User: What surface does this nanobody cover on its target, a bacterial tetratricopeptide repeat protein?

Target: MAEQKKTRRQTLEELVAKKPDDAFSRYGLAMECMNSGDPSAADQHFRALLERNADYVPAYLMYGQLLARESRTSEAKRILSSGMAAAAKKGDQHARSEMETLLNELS

Starting binder: QLQLVESGGGLVQAGGSMRLSCAASGFTHIAEMGWHRQAPGKQRELVAKIFFGYPDYDDSVKGRFTISRDNTKNTVYLQMNSLKVEDTAVYYCAAVIFAPSGWVSYWGQGTQVTVSS

A model of the two together, with the target as the first chain:
Amino acid sequence: MAEQKKTRRQTLEELVAKKPDDAFSRYGLAMECMNSGDPSAADQHFRALLERNADYVPAYLMYGQLLARESRTSEAKRILSSGMAAAAKKGDQHARSEMETLLNELS
Amino acid sequence: QLQLVESGGGLVQAGGSMRLSCAASGFTHIAEMGWHRQAPGKQRELVAKIFFGYPDYDDSVKGRFTISRDNTKNTVYLQMNSLKVEDTAVYYCAAVIFAPSGWVSYWGQGTQVTVSS
């Protein structure tokens, strides 16, 4: 009997269950949900990621892009503004500029 | 600039062993690394991959090949034991990262593995 092969999503779900505070694995799960056409699950995982890791700057841009793609423009603007503040706090001018560009495009 | 550099290929007799290495440079976060191979006249096929520390193997190499990754060097290895003539192929290193448009794969130039009877 052939062994059942785990999908990338199943593997990431198991990894996140083992280490719920690990930003990189949860970011991967959120991105996998986006790529597999499950924006509701992606939203939940981005929220959980930033709740546990408010300083994880890359997630703000990606979550802002998800929200914009879903026509949730006001929420996208709030997330991008929060991300710019987080980037500034860490001295990450490049990330701040990327989010500012997207924020301006949504206005 | 992003680069994947394979090493370790060559000529080996059937039943022998060989170890491939692939060093990734310029990448910050790599979700998956792996090896694919392409034999003459065939399509490129997965040999082994390692995703967040979880290996996965094609059935034809299970028990003979072992993939491992050194995250401190961003290097993936493929230990190939009990080699068969059917394992003859160009072996390509692959790295997969997250991108806004989806998963993006990067490929090395390949290294020839030739197994003689």

Expert: It covers a mostly helical face, where hydrophobic side chains lie among charged and polar ones. The structures are predictions, and every change in binding is computed from them rather than measured. Residues are numbered sequentially along each chain, without an antibody numbering scheme.

User: Binder E32, in CDR1, forms a salt bridge with target R8. Does E32→Q raise, lower or preserve binding?

Expert: It is predicted to preserve it, so the starting design remains the current lead. Q32 has no stable contact, and binder W103 stops packing against the target's E32. The salt bridge seems to add little here.

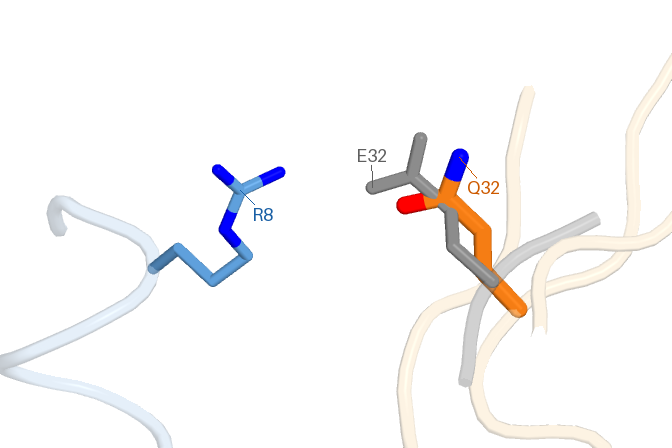
Binder E32→Q beside target R8, with the old side chain gray, the new one orange and the target blue. Dashes in these pictures mark polar contacts in a single prediction; only those that persist from model to model count as bonds in the text.

User: Binder F51, in CDR2, rests against target R8, T11 and L12. Does F51→W improve binding?

Expert: No, predicted binding is worse, and F51 stays. The variant cannot be placed reliably on the target, perhaps because the larger indole does not fit against this helix.

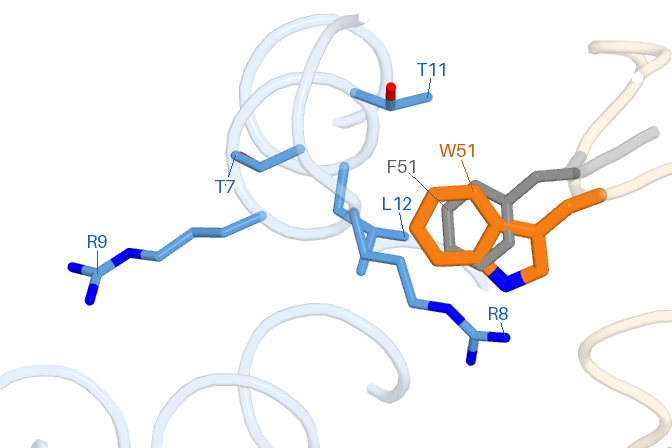
Binder F51→W with target R8, T11, L12 and their neighbours.

User: Binder H29, in CDR1, touches target F24. What does H29→Q do to binding?

Expert: It strengthens predicted binding and gives a new lead. Q29 keeps the contact with target F24 and adds a hydrogen bond to target Y56. Its flexible amide probably reaches the tyrosine hydroxyl more easily than the histidine ring does.

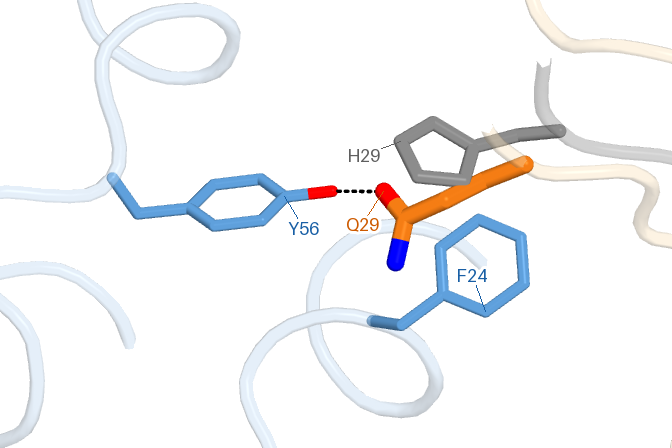
Binder H29→Q with target F24 and Y56.

User: Binder F98, in CDR3, lies against target F24, Y27, G28 and M31. Would binding be better or worse after F98→I?

Expert: Far better, by prediction, and I98 joins Q29 in the current lead. It touches target F24, Y27 and M31, with no new partner to explain the gain. A compact, branched side chain may sit against the helix with less strain.

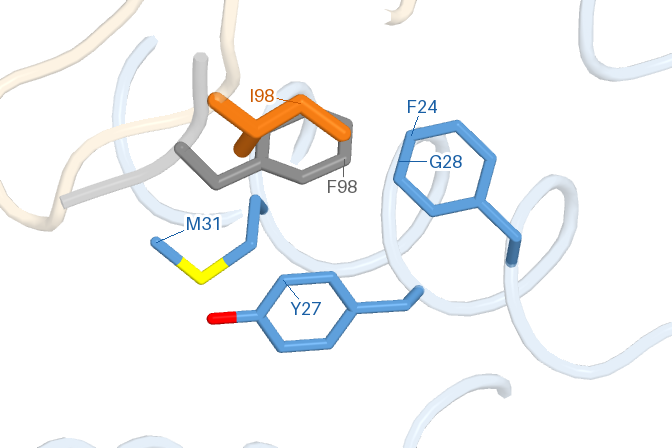
Binder F98→I with target F24, Y27, G28 and M31.

User: Binder F52, in CDR2, nestles among target L12, L15, F24 and S25. Can you tell me whether binding gets worse or better with F52→E?

Expert: Far worse, the prediction says, so F52 stays. No dependable bound arrangement emerges. The replacement likely puts a carboxylate, which is costly to strip of water, into a largely oily patch.

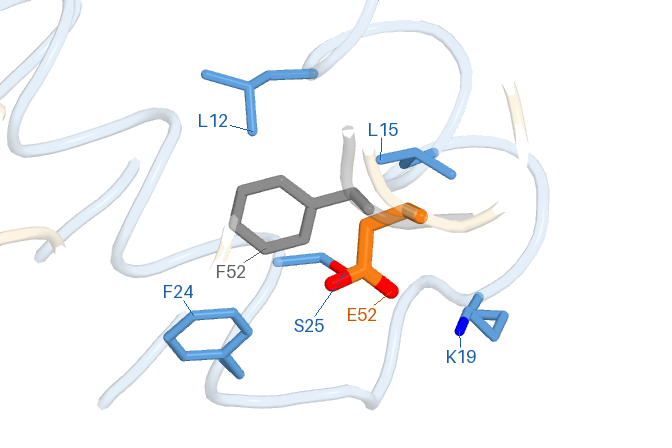
Binder F52→E with target L12, L15, K19, F24 and S25.

User: Binder A99, in CDR3, only grazes target M31 and N35. Does A99→L raise, lower or preserve binding?

Expert: It lowers modelled binding and is dropped. L99 merely brushes target M31. Elsewhere, binder W103 gains contact with target G28, while binder E32 loses its salt bridge to target R8. The extra bulk may shift the binder without adding useful packing of its own.

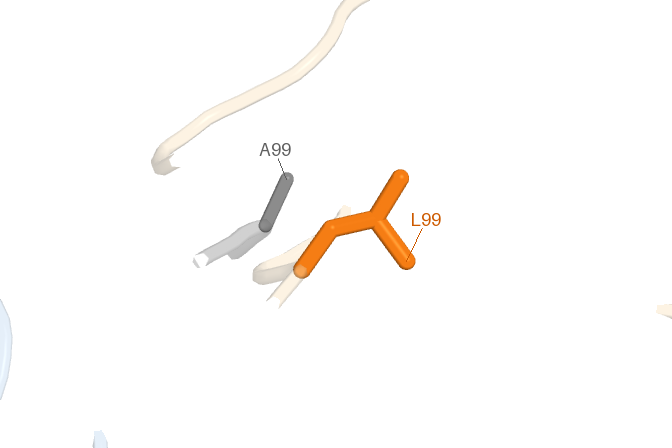
Binder A99→L, with no target residue near enough to draw.

User: Binder I98 contacts target F24, Y27 and M31. Does I98→L make it bind better?

Expert: No, it is expected to bind worse, so I98 stays. L98 touches target G28 and M31 but loses both aromatic partners. Since the two side chains are the same size, isoleucine's branch near the backbone probably provides the better shape.

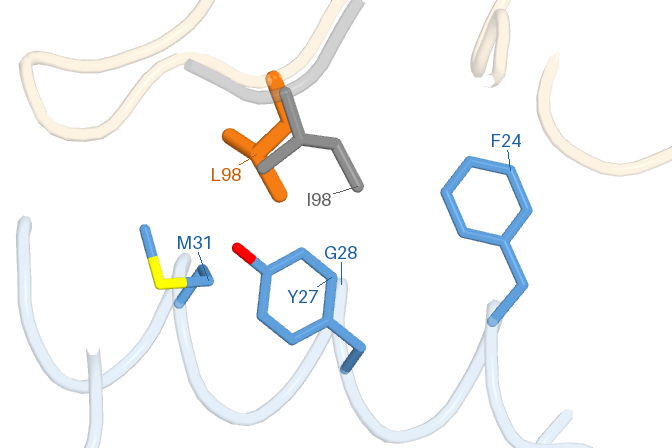
Binder I98→L with target F24, Y27, G28 and M31.

User: This round returns to binder A99, at the fringe of target M31 and N35. What does A99→N do?

Expert: It weakens predicted binding, and the current lead stands. N99 skims the same residues, but binder I98 loses target F24 and Y27, and the salt bridge to target R8 disappears. With both a polar and a nonpolar replacement faring worse, size looks like the problem.

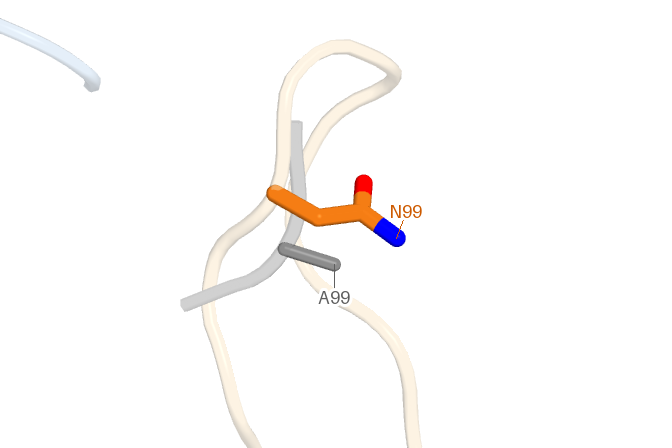
Binder A99→N, with no target residue within drawing range.

User: Binder I30, in CDR1, makes only glancing contact with target F24. Would binding be better or worse after I30→W?

Expert: Far worse in the prediction, so I30 is kept. The variant has no trustworthy placement from which to read contacts. Tryptophan may crowd the target or distort CDR1.

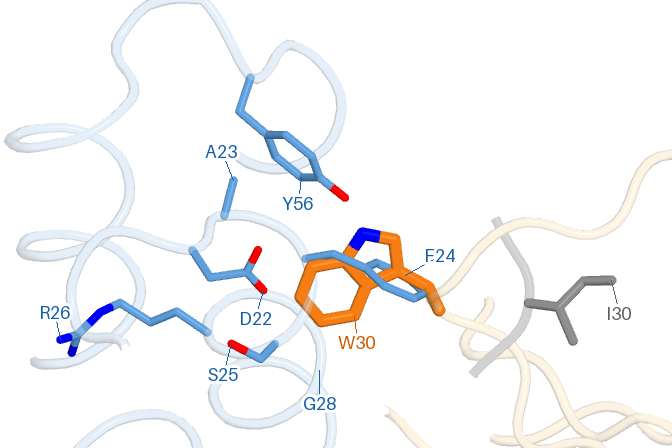
Binder I30→W, laid onto the earlier design's pose, with target F24, Y56 and nearby residues.

User: Binder W103, in CDR3, presses against target R8, L12 and E32, and hydrogen-bonds to that glutamate. Does binding get worse or better with W103→Q?

Expert: Much worse, as modelled, and W103 stays. No convincing complex is predicted. Glutamine can donate a hydrogen bond, but presumably cannot replace the broad packing surface of the indole.

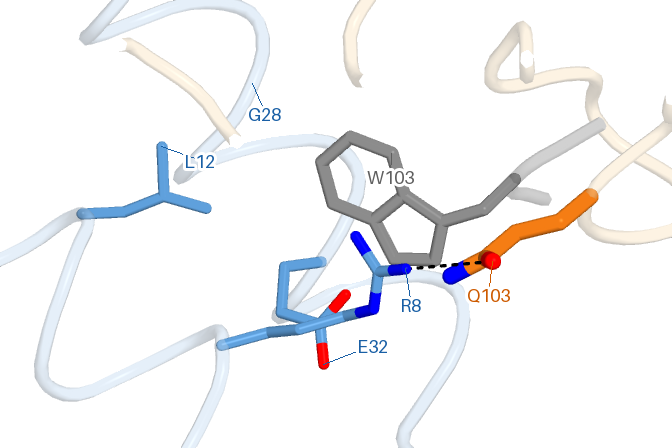
Binder W103→Q with target R8, L12, G28 and E32.

User: In the current lead, P100 of CDR3 touches target M62, and its backbone hydrogen-bonds to target N35. Does P100→T raise, lower or preserve binding?

Expert: It lowers computed binding, so proline is retained. T100 still meets target M62, but the hydrogen bond is gone. Proline's ring may hold the backbone in the shape that bond needs.

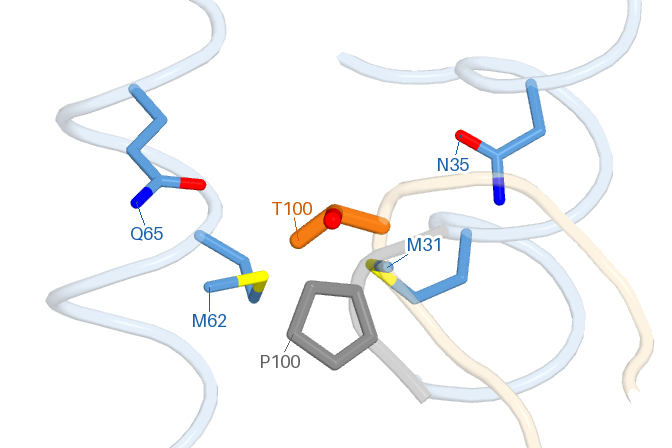
Binder P100→T with target M31, N35, M62 and Q65.

User: Binder A99 still just brushes target M31 and N35. Does A99→G improve binding?

Expert: Yes, predicted binding goes up, and G99 joins Q29 and I98 in the current lead. Its contacts are equally faint and do not explain the gain. Losing the methyl group may relieve crowding or ease a turn in the loop, consistent with the results for leucine and asparagine.

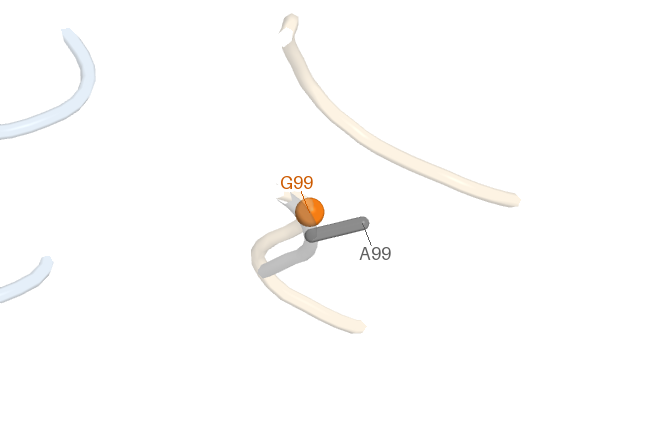
Binder A99→G, with no target residue close enough to show.

User: Binder Q29 touches target F24 and hydrogen-bonds to target Y56. What does Q29→E do to binding?

Expert: Nothing notable; predicted binding holds steady, and Q29 stays. E29 makes both interactions, suggesting that reach and an oxygen able to accept a hydrogen bond matter more than charge.

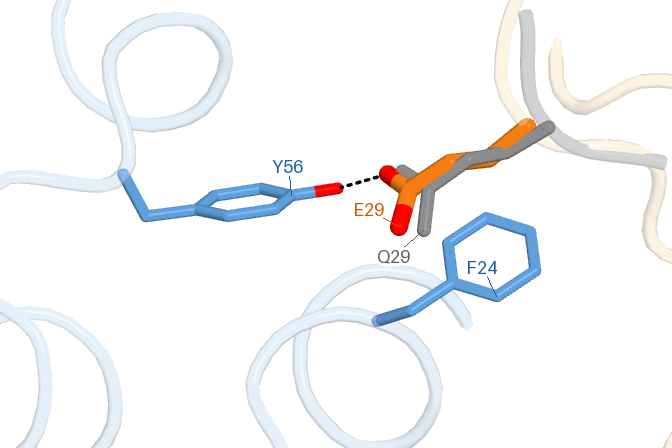
Binder Q29→E with target F24 and Y56.

User: Binder F51 sits against target R8, T11 and L12. Would binding be better or worse after F51→Y?

Expert: Far worse, by prediction, so F51 remains. Y51 touches target T11 and L15, losing R8 and L12. Binder E32 and D56 lose their salt bridges to target R8 and K5, respectively, and binder Y54 leaves target T11. The added hydroxyl may displace the binder from a site that also seems too snug for tryptophan.

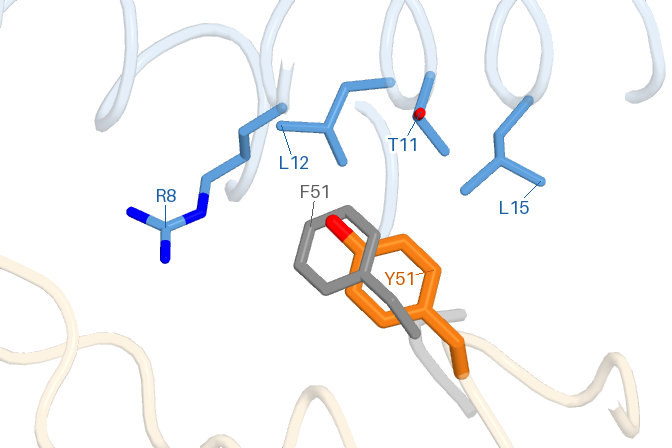
Binder F51→Y with target R8, T11, L12 and L15.

User: Binder Y54, in CDR2, leans on target T11 and L15 and hydrogen-bonds to target K18. Can you tell me whether Y54→V makes binding worse or better?

Expert: Most likely neither, according to the prediction, and Y54 stays. V54 keeps both packing contacts without the hydrogen bond, which may be worth little because water competes for the lysine.

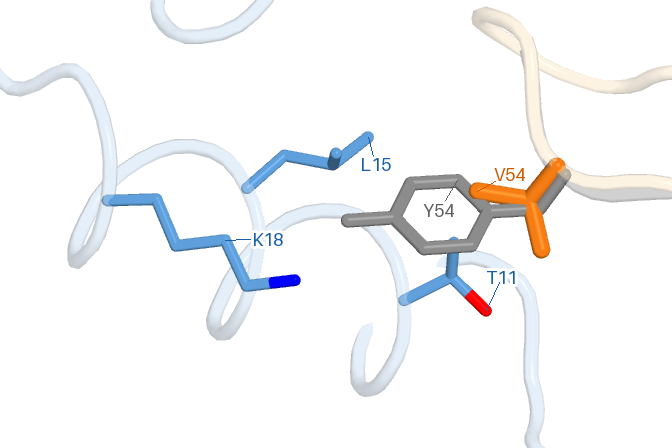
Binder Y54→V with target T11, L15 and K18.

User: Binder F52 spans target L12, L15, F24 and S25. Does F52→V raise, lower or preserve binding?

Expert: It sharply lowers predicted binding and is dropped. V52 reaches only the two leucines. Binder A31 gains contact with target F24 while binder I98 loses it, and binder P100 loses its hydrogen bond to target N35. Valine is hydrophobic, unlike glutamate, but seems too short to bridge this patch.

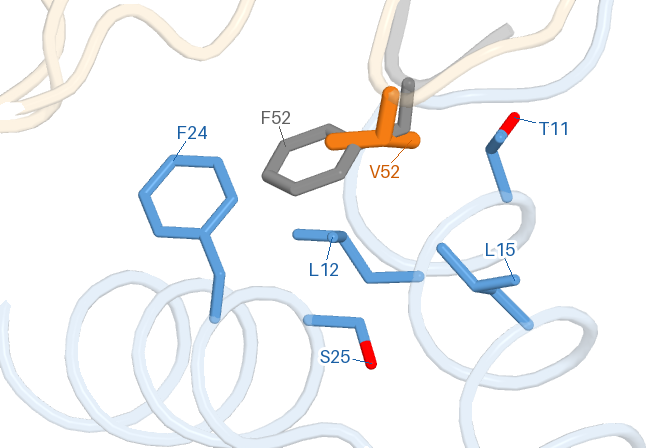
Binder F52→V with target T11, L12, L15, F24 and S25.

User: Which design ranks best overall?

Expert: The one carrying H29→Q, F98→I and A99→G. It has a confidently modelled interface and is predicted to bind far better than the start.

Its sequence: QLQLVESGGGLVQAGGSMRLSCAASGFTQIAEMGWHRQAPGKQRELVAKIFFGYPDYDDSVKGRFTISRDNTKNTVYLQMNSLKVEDTAVYYCAAVIIGPSGWVSYWGQGTQVTVSS

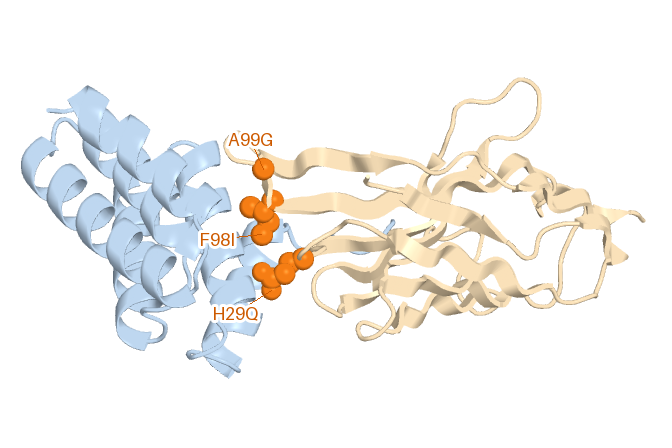
The whole final complex, with the target pale blue, the binder pale orange and the side chains that differ from the start as orange spheres.

User: What does this target want from a binder?

Expert: The predictions favor closely fitted hydrophobic packing. In CDR2, that means F51 against target R8, T11 and L12, and F52 bridging target L12, L15 and F24. In CDR3, it means compact, branched I98 against target F24, Y27 and M31, and broad W103 against target R8, L12 and E32. Between those two, glycine at 99 and proline at 100 fare best.

At binder position 29, they favor glutamine or glutamate reaching target Y56. The salt bridge from binder E32 and the hydrogen bond from binder Y54 each appear dispensable. On the binder, the predictions argue against enlarging 51 or 99, tryptophan at 30, a small or acidic side chain at 52, leucine or phenylalanine at 98, and giving up the indole at 103.